Researcher: The target is a DUF2835 domain-containing protein from Alkalimonas.

Target sequence: MALYQFFLHLSAEECLGYYQGHYRNLIVTAKSGERIQIPAKHFHRFIQKDGIHGLFTILLDKDGKLIKLIKNS

Starting nanobody, numbered sequentially along the chain: QVQLQESGGGSVQAGGSLTLSCAASGYTGSIKRIGWFRQAPGKENEGVAAIRMSDGSTTYADSVKGRFTISRDNAKDTVYLRMNSLKPEDTAIYYCASINIVSGSGGIAIYWGQGTQVTVSS

Modelled complex:
Amino acid sequence: MALYQFFLHLSAEECLGYYQGHYRNLIVTAKSGERIQIPAKHFHRFIQKDGIHGLFTILLDKDGKLIKLIKNS
Amino acid sequence: QVQLQESGGGSVQAGGSLTLSCAASGYTGSIKRIGWFRQAPGKENEGVAAIRMSDGSTTYADSVKGRFTISRDNAKDTVYLRMNSLKPEDTAIYYCASINIVSGSGGIAIYWGQGTQVTVSS
């Protein structure tokens, strides 16, 4: 199991591109340096009127599959 | 892939100035937006300033408006943050970050630099 943290700051306009089908994945850099590809659908519940902004924690299993995604604030 | 390298951090007295630089390399033509974020101990990461590559438009956090200026080098993939009238509350690690379009994968990529420390003493 692996745990990573990353900051995400997407504007409302950038989030709109997801709903319009322009992209399906987010590729983020964890604080520890790793590049992580995450299906964008996992962030739907965090979208606010000003976009997505915050510190996130992701837990992956040994095969790299998503177990949990948490917004820490 | 894009690599971001910050420089220009350091210690300064309140009221002083610093200029941070962010050098971008790699597939920089895919950068849609690039900017500065900061993290102070025990505080949330906050956006400071950003520039949109398509039209050069800029945005600023309310806490830095009138004191900080983001700009870019027209001929190079370097973005600057000029910080004037610095206050102790500006003390933080400053990160350069970019938002890139990844057309082949149908995604958006977010790259971060390693950060540069800015310390403002009273």
């Amino acid at each position: 199991m692996a745990l990573y943290q990353f900051f995400l700051h997407l504007s409302a306009e950038e989030c709109l591109g997801y709903y319009q089908g322009h992209y399906r994945n987010l590729i983020v850099t964890a604080k520890s340096g790793e590049r992580i590809q995450i299906p964008a659908k996992h962030f739907h519940r965090f979208i606010q009127k000003d976009g997505i902004h915050g510190l996130f924690t992701i837990l992956l299993d040994k095969d790299g599959k998503l177990i949990k995604l948490i917004k820490n604030s | 892939q894009v690599q971001l390298q910050e420089s220009g951090g350091g210690s300064v007295q309140a009221g002083g100035s610093l200029t941070l630089s962010c050098a971008a390399s790699g597939y920089t033509g895919s950068i849609k937006r690039i900017g500065w974020f900061r993290q102070a101990p025990g505080k949330e990461n906050e956006g400071v300033a950003a520039i949109r590559m398509s039209d050069g438009s800029t945005t600023y956090a309310d806490s830095v408006k009138g004191r900080f200026t983001i700009s870019r080098d027209n001929a190079k993939d370097t973005v600057y943050l000029r910080m004037n009238s610095l206050k102790p509350e500006d003390t933080a690690i400053y990160y350069c970050a970019s938002i890139n379009i990844v057309s082949g994968s149908g995604g958006i990529a977010i790259y971060w630099g390693q950060g540069t420390q800015v310390t403002v003493s009273s």

Every structure and binding effect here is computed rather than measured, so read each as a prediction.

Does Y to H at position 111, in the nanobody's CDR3, make it bind more tightly or more loosely?

Modeller: Neither; it is predicted to bind about as well. With either ring, the nanobody has no reliable placement on the target, so there are no contacts to compare. The starting sequence stays the reference.

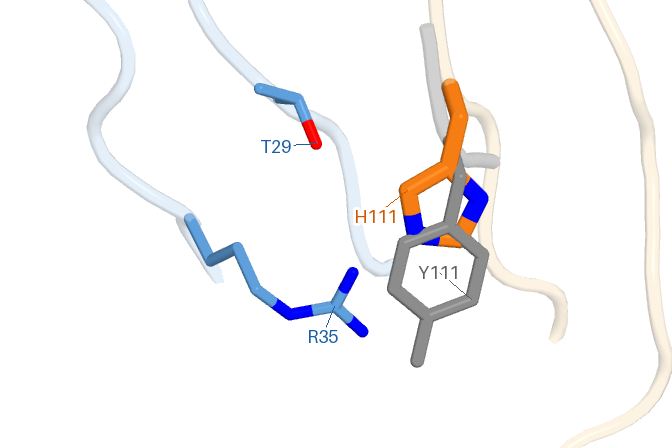
Y to H at position 111 near target T29 and R35, with the old side chain gray, the new one orange and target residues blue. Throughout, dashed lines are the polar contacts of just the one model drawn; the text counts only contacts that most of the models share.

Researcher: Would R to H at position 33, in CDR1, strengthen the grip?

Modeller: No, it weakens the predicted grip. Histidine is shorter than arginine and mostly uncharged, but the binding position remains uncertain, so I cannot name a lost contact.

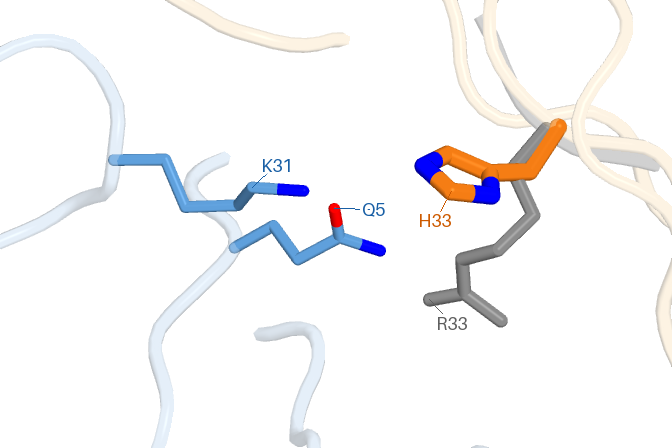
R to H at position 33, with the old binder overlaid on the new pose, near target Q5 and K31.

Researcher: Claim: R to S at position 33 makes a better binder. Agree or disagree?

Modeller: Disagree; it is predicted to bind worse. Serine gives up both reach and positive charge. Either could matter, though neither design docks convincingly enough to show how.

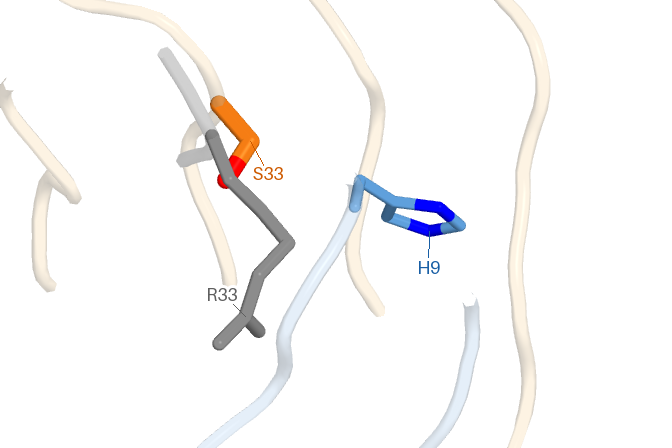
R to S at position 33, with the old binder overlaid on the new pose, near target H9.

Researcher: Is binding tighter or looser with A to L at position 109, in CDR3?

Modeller: Looser than the reference, by prediction. Leucine adds hydrophobic bulk that may be hard to accommodate, but there is no dependable complex in which to check that.

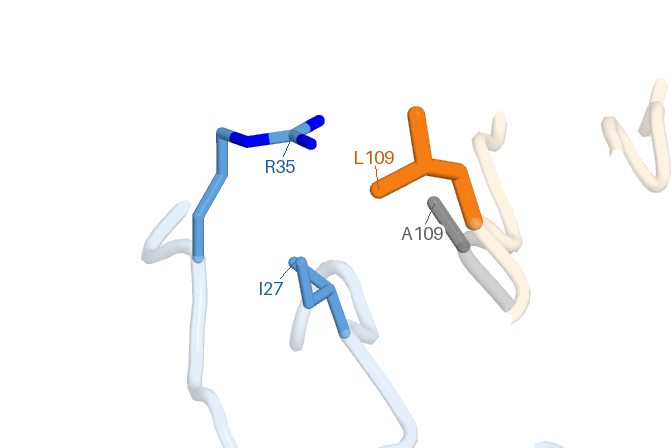
A to L at position 109, near target I27 and R35.

Researcher: Would I to V at position 108, next door, strengthen binding?

Modeller: No, the computed binding weakens. Valine keeps the branching and has one carbon fewer. That hints that size matters here, although the placement is still unresolved.

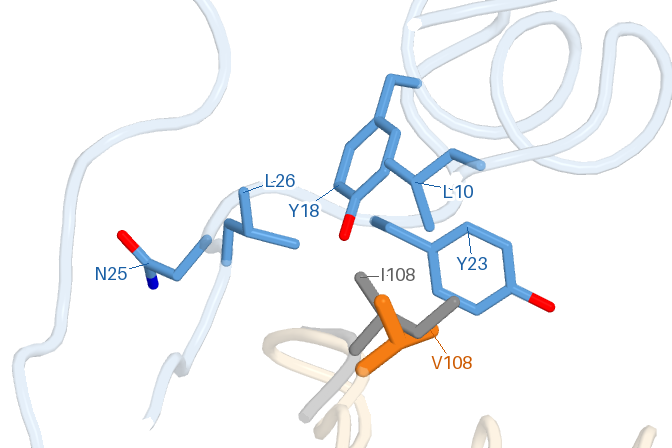
I to V at position 108, near target L10, Y18, Y23, N25 and L26.

Researcher: Claim: R to N at position 33 improves on the reference. Agree?

Modeller: Disagree; it is expected to bind worse. Asparagine can donate hydrogen bonds, as arginine does, but is short and neutral. No trustworthy contacts emerge to explain the drop.

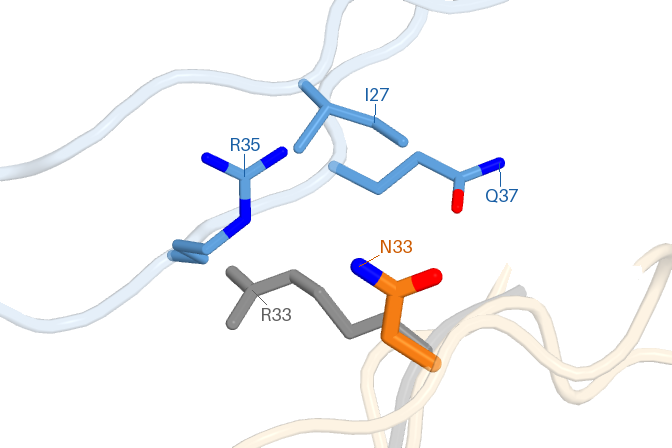
R to N at position 33, with the old binder overlaid on the new pose, near target I27, R35 and Q37.

Researcher: With R to I at position 33, does it bind more tightly or more loosely?

Modeller: More loosely, the prediction says, again without a settled orientation. Aromatic, polar and hydrophobic replacements all fall short, so I infer that arginine's length or charge is useful.

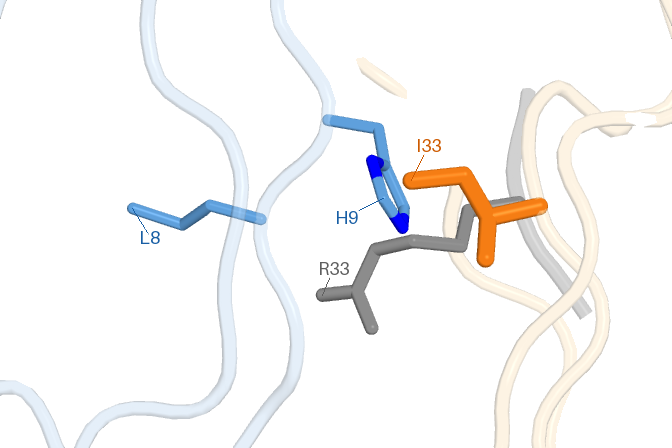
R to I at position 33, with the old binder overlaid on the new pose, near target L8 and H9.

Researcher: Would R to P at position 52, in CDR2, strengthen the hold?

Modeller: No, the modelled hold is weaker. Proline removes a charge and a backbone hydrogen-bond donor while restricting the chain. With the docking uncertain, I cannot separate those effects.

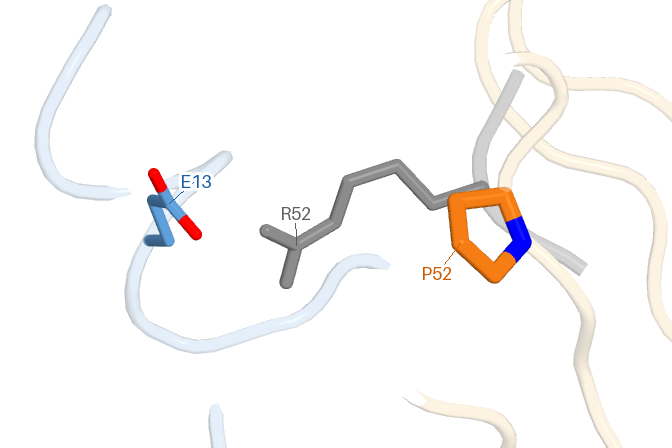
R to P at position 52, near target E13.

Researcher: Claim: I to N at position 108 gives a better binder. Agree or disagree?

Modeller: Disagree; predicted binding is worse, and the complex remains ill-defined. Asparagine and valine both offer less hydrophobic surface than isoleucine, which may be their shared problem. The reference is still the starting sequence.

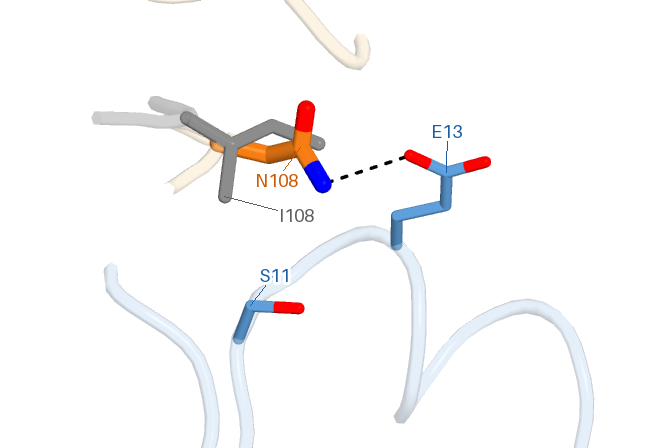
I to N at position 108, with the old binder overlaid on the new pose, near target S11 and E13.

Researcher: Does G to A at position 107, in CDR3, tighten or loosen binding?

Modeller: It is predicted to bind far more tightly. The glycine version has no reliable placement, whereas this one settles with A107 against target N25 and I27, on a strand. The added methyl supplies packing surface, and replacing flexible glycine may also steady the loop. This design becomes the reference.

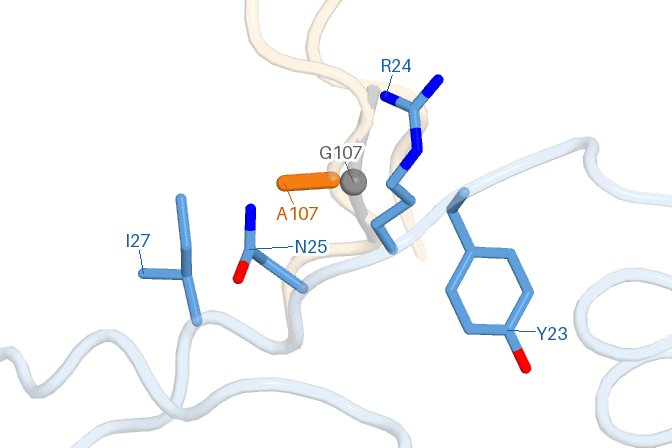
G to A at position 107, near target Y23, R24, N25 and I27.

Researcher: Would G to L at position 106 strengthen the grip of that new reference?

Modeller: No, predicted binding stays roughly where it was. Both residues make backbone-to-backbone hydrogen bonds with target R24 and N25, and leucine's side chain adds no steady contact. The backbone of nanobody I110 loses its hydrogen bond to target R35, at no evident cost. G106 stays.

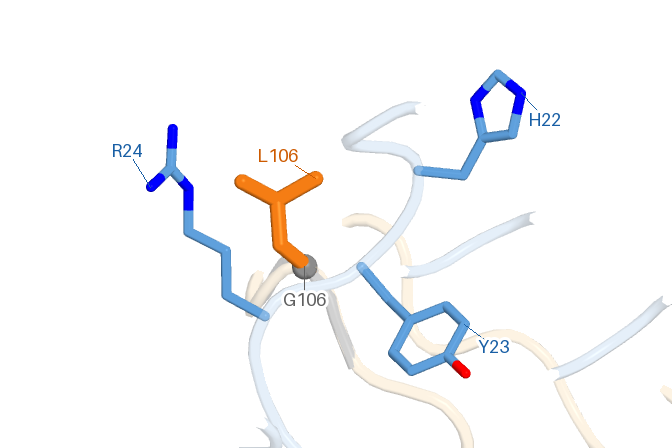
G to L at position 106, near target H22, Y23 and R24.

Researcher: Claim: A to E at position 107 binds better than the reference. Agree?

Modeller: Disagree; the predictions are about equal. Glutamate still rests against target I27, but loses the packing with N25 and forms no salt bridge. Since both alanine and glutamate serve, having a side chain here may matter more than its charge. A107 stays.

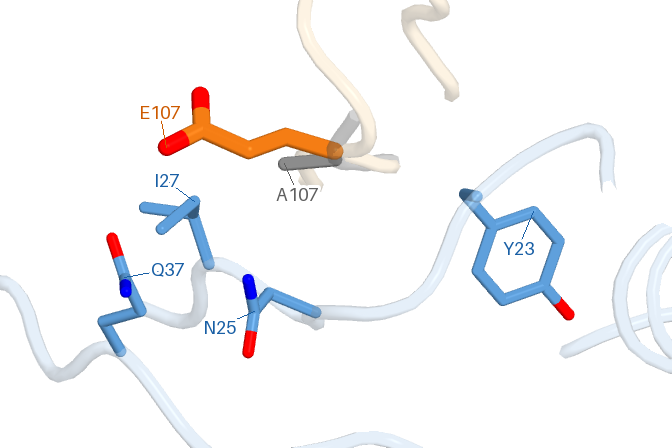
A to E at position 107, near target Y23, N25, I27 and Q37.

Researcher: Is I to F at position 110, further along CDR3, tighter or looser?

Modeller: Far tighter, as modelled. Isoleucine lies against target L8, while phenylalanine covers F7, L8 and H9. The backbone pairing with target I27 persists, and another backbone hydrogen bond switches from R35 to T29.

Elsewhere, nanobody F37 meets target F7, V102 meets target I27, and the backbone of V2 bonds to target R35, although nanobody W112 leaves target H9. The broad ring appears to fill this partly aromatic patch and seat the whole nanobody better. This is the new reference.

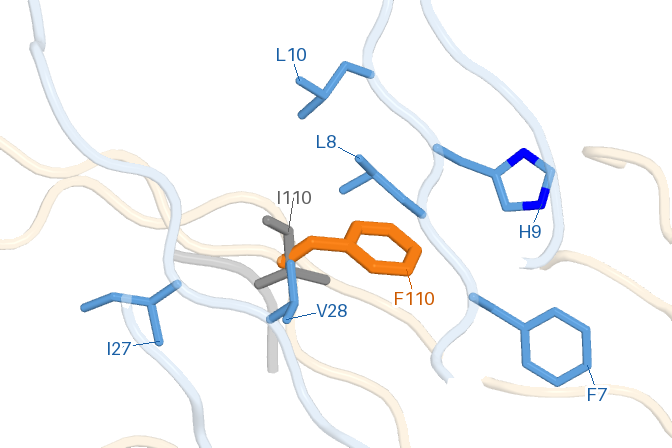
I to F at position 110, near target F7, L8, H9, L10, I27 and V28.

Researcher: Would F to T at position 110 strengthen binding?

Modeller: No, it greatly weakens the predicted grip. Threonine keeps backbone hydrogen bonds with target I27 and T29 and adds one to R35, but the packing against F7, L8 and H9 disappears. The contacts just gained by nanobody V2, F37 and V102 go too, and W112 returns to target H9. Backbone bonding apparently cannot make up for the ring, so F110 stays.

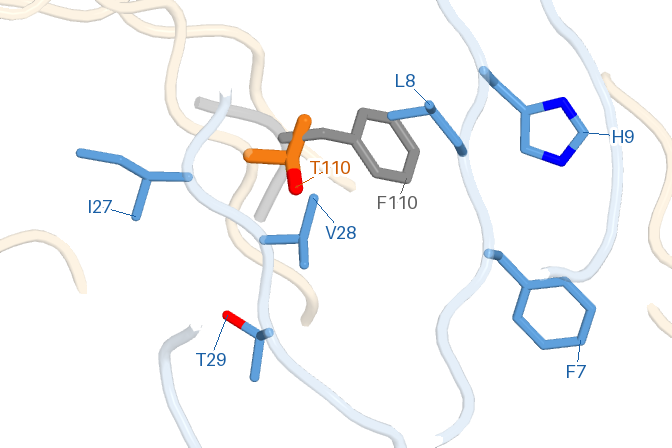
F to T at position 110, near target F7, L8, H9, I27, V28 and T29.

Researcher: Claim: S to A at position 103, in CDR3, makes a better binder. Agree or disagree?

Modeller: Disagree; computed binding is about equal. Neither residue touches the target consistently, so the hydroxyl seems dispensable. Framework residue N45 picks up a contact with target G54, without clear benefit. The reference is unchanged.

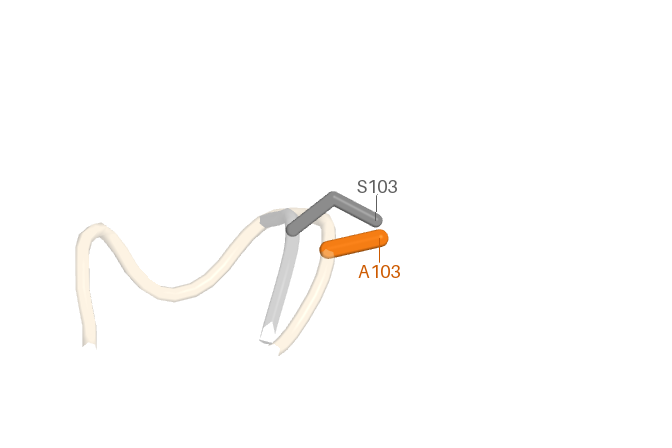
S to A at position 103, with no target residue close enough to be drawn.

Researcher: Does I to V at position 99, at the base of CDR3, bind more tightly or more loosely?

Modeller: More tightly than the reference, by prediction. Isoleucine touches target E14, in a helix, while valine reaches both E14 and L10. The smaller side chain may let the surfaces nest more closely. Nanobody N45 also meets target G54, but that contact brought no clear gain in the previous design. The reference now carries V99.

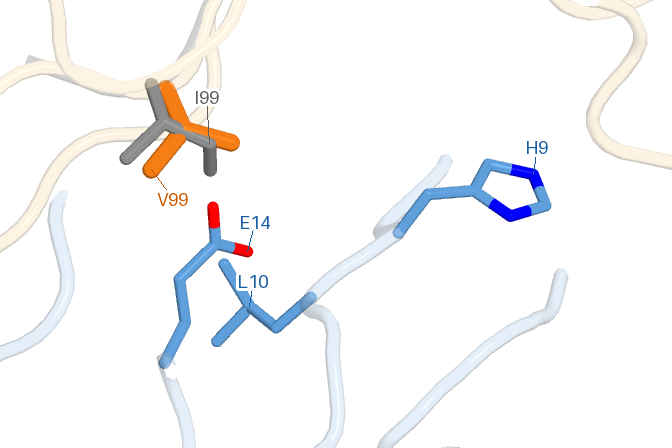
I to V at position 99, near target H9, L10 and E14.

Researcher: Would G to A at position 106 strengthen the grip?

Modeller: No, expected binding stays about level. The backbone hydrogen bonds with target R24 and N25 survive, as they do with leucine. This position seems to work through its main chain, and G106 is retained.

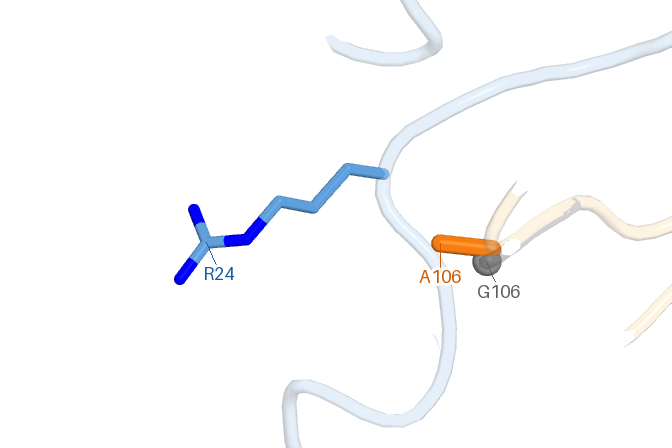
G to A at position 106, near target R24.

Researcher: Claim: V to R at position 99 improves on the reference. Agree?

Modeller: Disagree; it is predicted to bind far worse. Arginine still touches target E14 and forms a salt bridge with it, but loses L10. Nanobody R33 also loses its hydrogen bond to the backbone of target H9, while F37 and N45 part from target F7 and G54, respectively. I infer that a long, charged side chain disrupts a snug fit, costing more than the salt bridge returns. V99 stays.

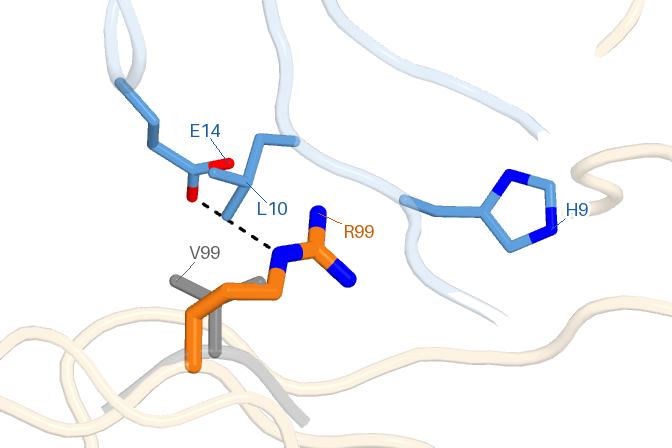
V to R at position 99, near target H9, L10 and E14.

Researcher: Which design is best overall?

Modeller: The one combining G to A at position 107, I to F at position 110 and I to V at position 99. It is predicted to bind far better than the start, with a confidently modelled interface.

Its sequence is: QVQLQESGGGSVQAGGSLTLSCAASGYTGSIKRIGWFRQAPGKENEGVAAIRMSDGSTTYADSVKGRFTISRDNAKDTVYLRMNSLKPEDTAIYYCASVNIVSGSGAIAFYWGQGTQVTVSS

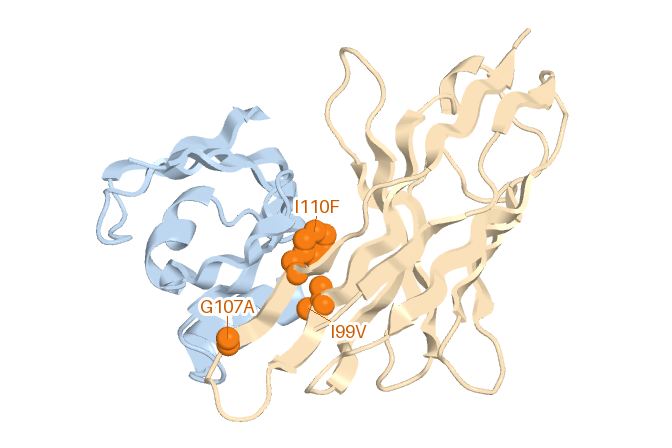
The whole final complex, with the target pale blue, the binder pale orange and side chains that differ from the start as orange spheres.

Researcher: What does this target want from a binder?

Modeller: The predictions favor a CDR3 that pairs its backbone with target R24, N25 and I27, through nanobody positions 106, 108 and 110. Along that stretch, they favor a side chain at 107, where alanine suffices, isoleucine at 108 against target E14, Y23 and L26, and a large aromatic ring at 110 over target F7, L8 and H9. Position 99 suits compact, hydrophobic valine beside target L10 and E14.

Around this core, nanobody R33 and R52 form salt bridges with target E14 and E13, respectively, which may explain why replacing them fares poorly. Framework residues F37, N45, Y95 and W112 gather around target F7, though their roles are untested individually.

The predictions argue most strongly against a small polar residue at 110 or a long, charged one at 99, and suggest avoiding glycine at 107. With less structural support, they also favor keeping both arginines, isoleucine at 108 and a small residue at 109. Positions 103 and 106 tolerate the changes tried but gain nothing from them.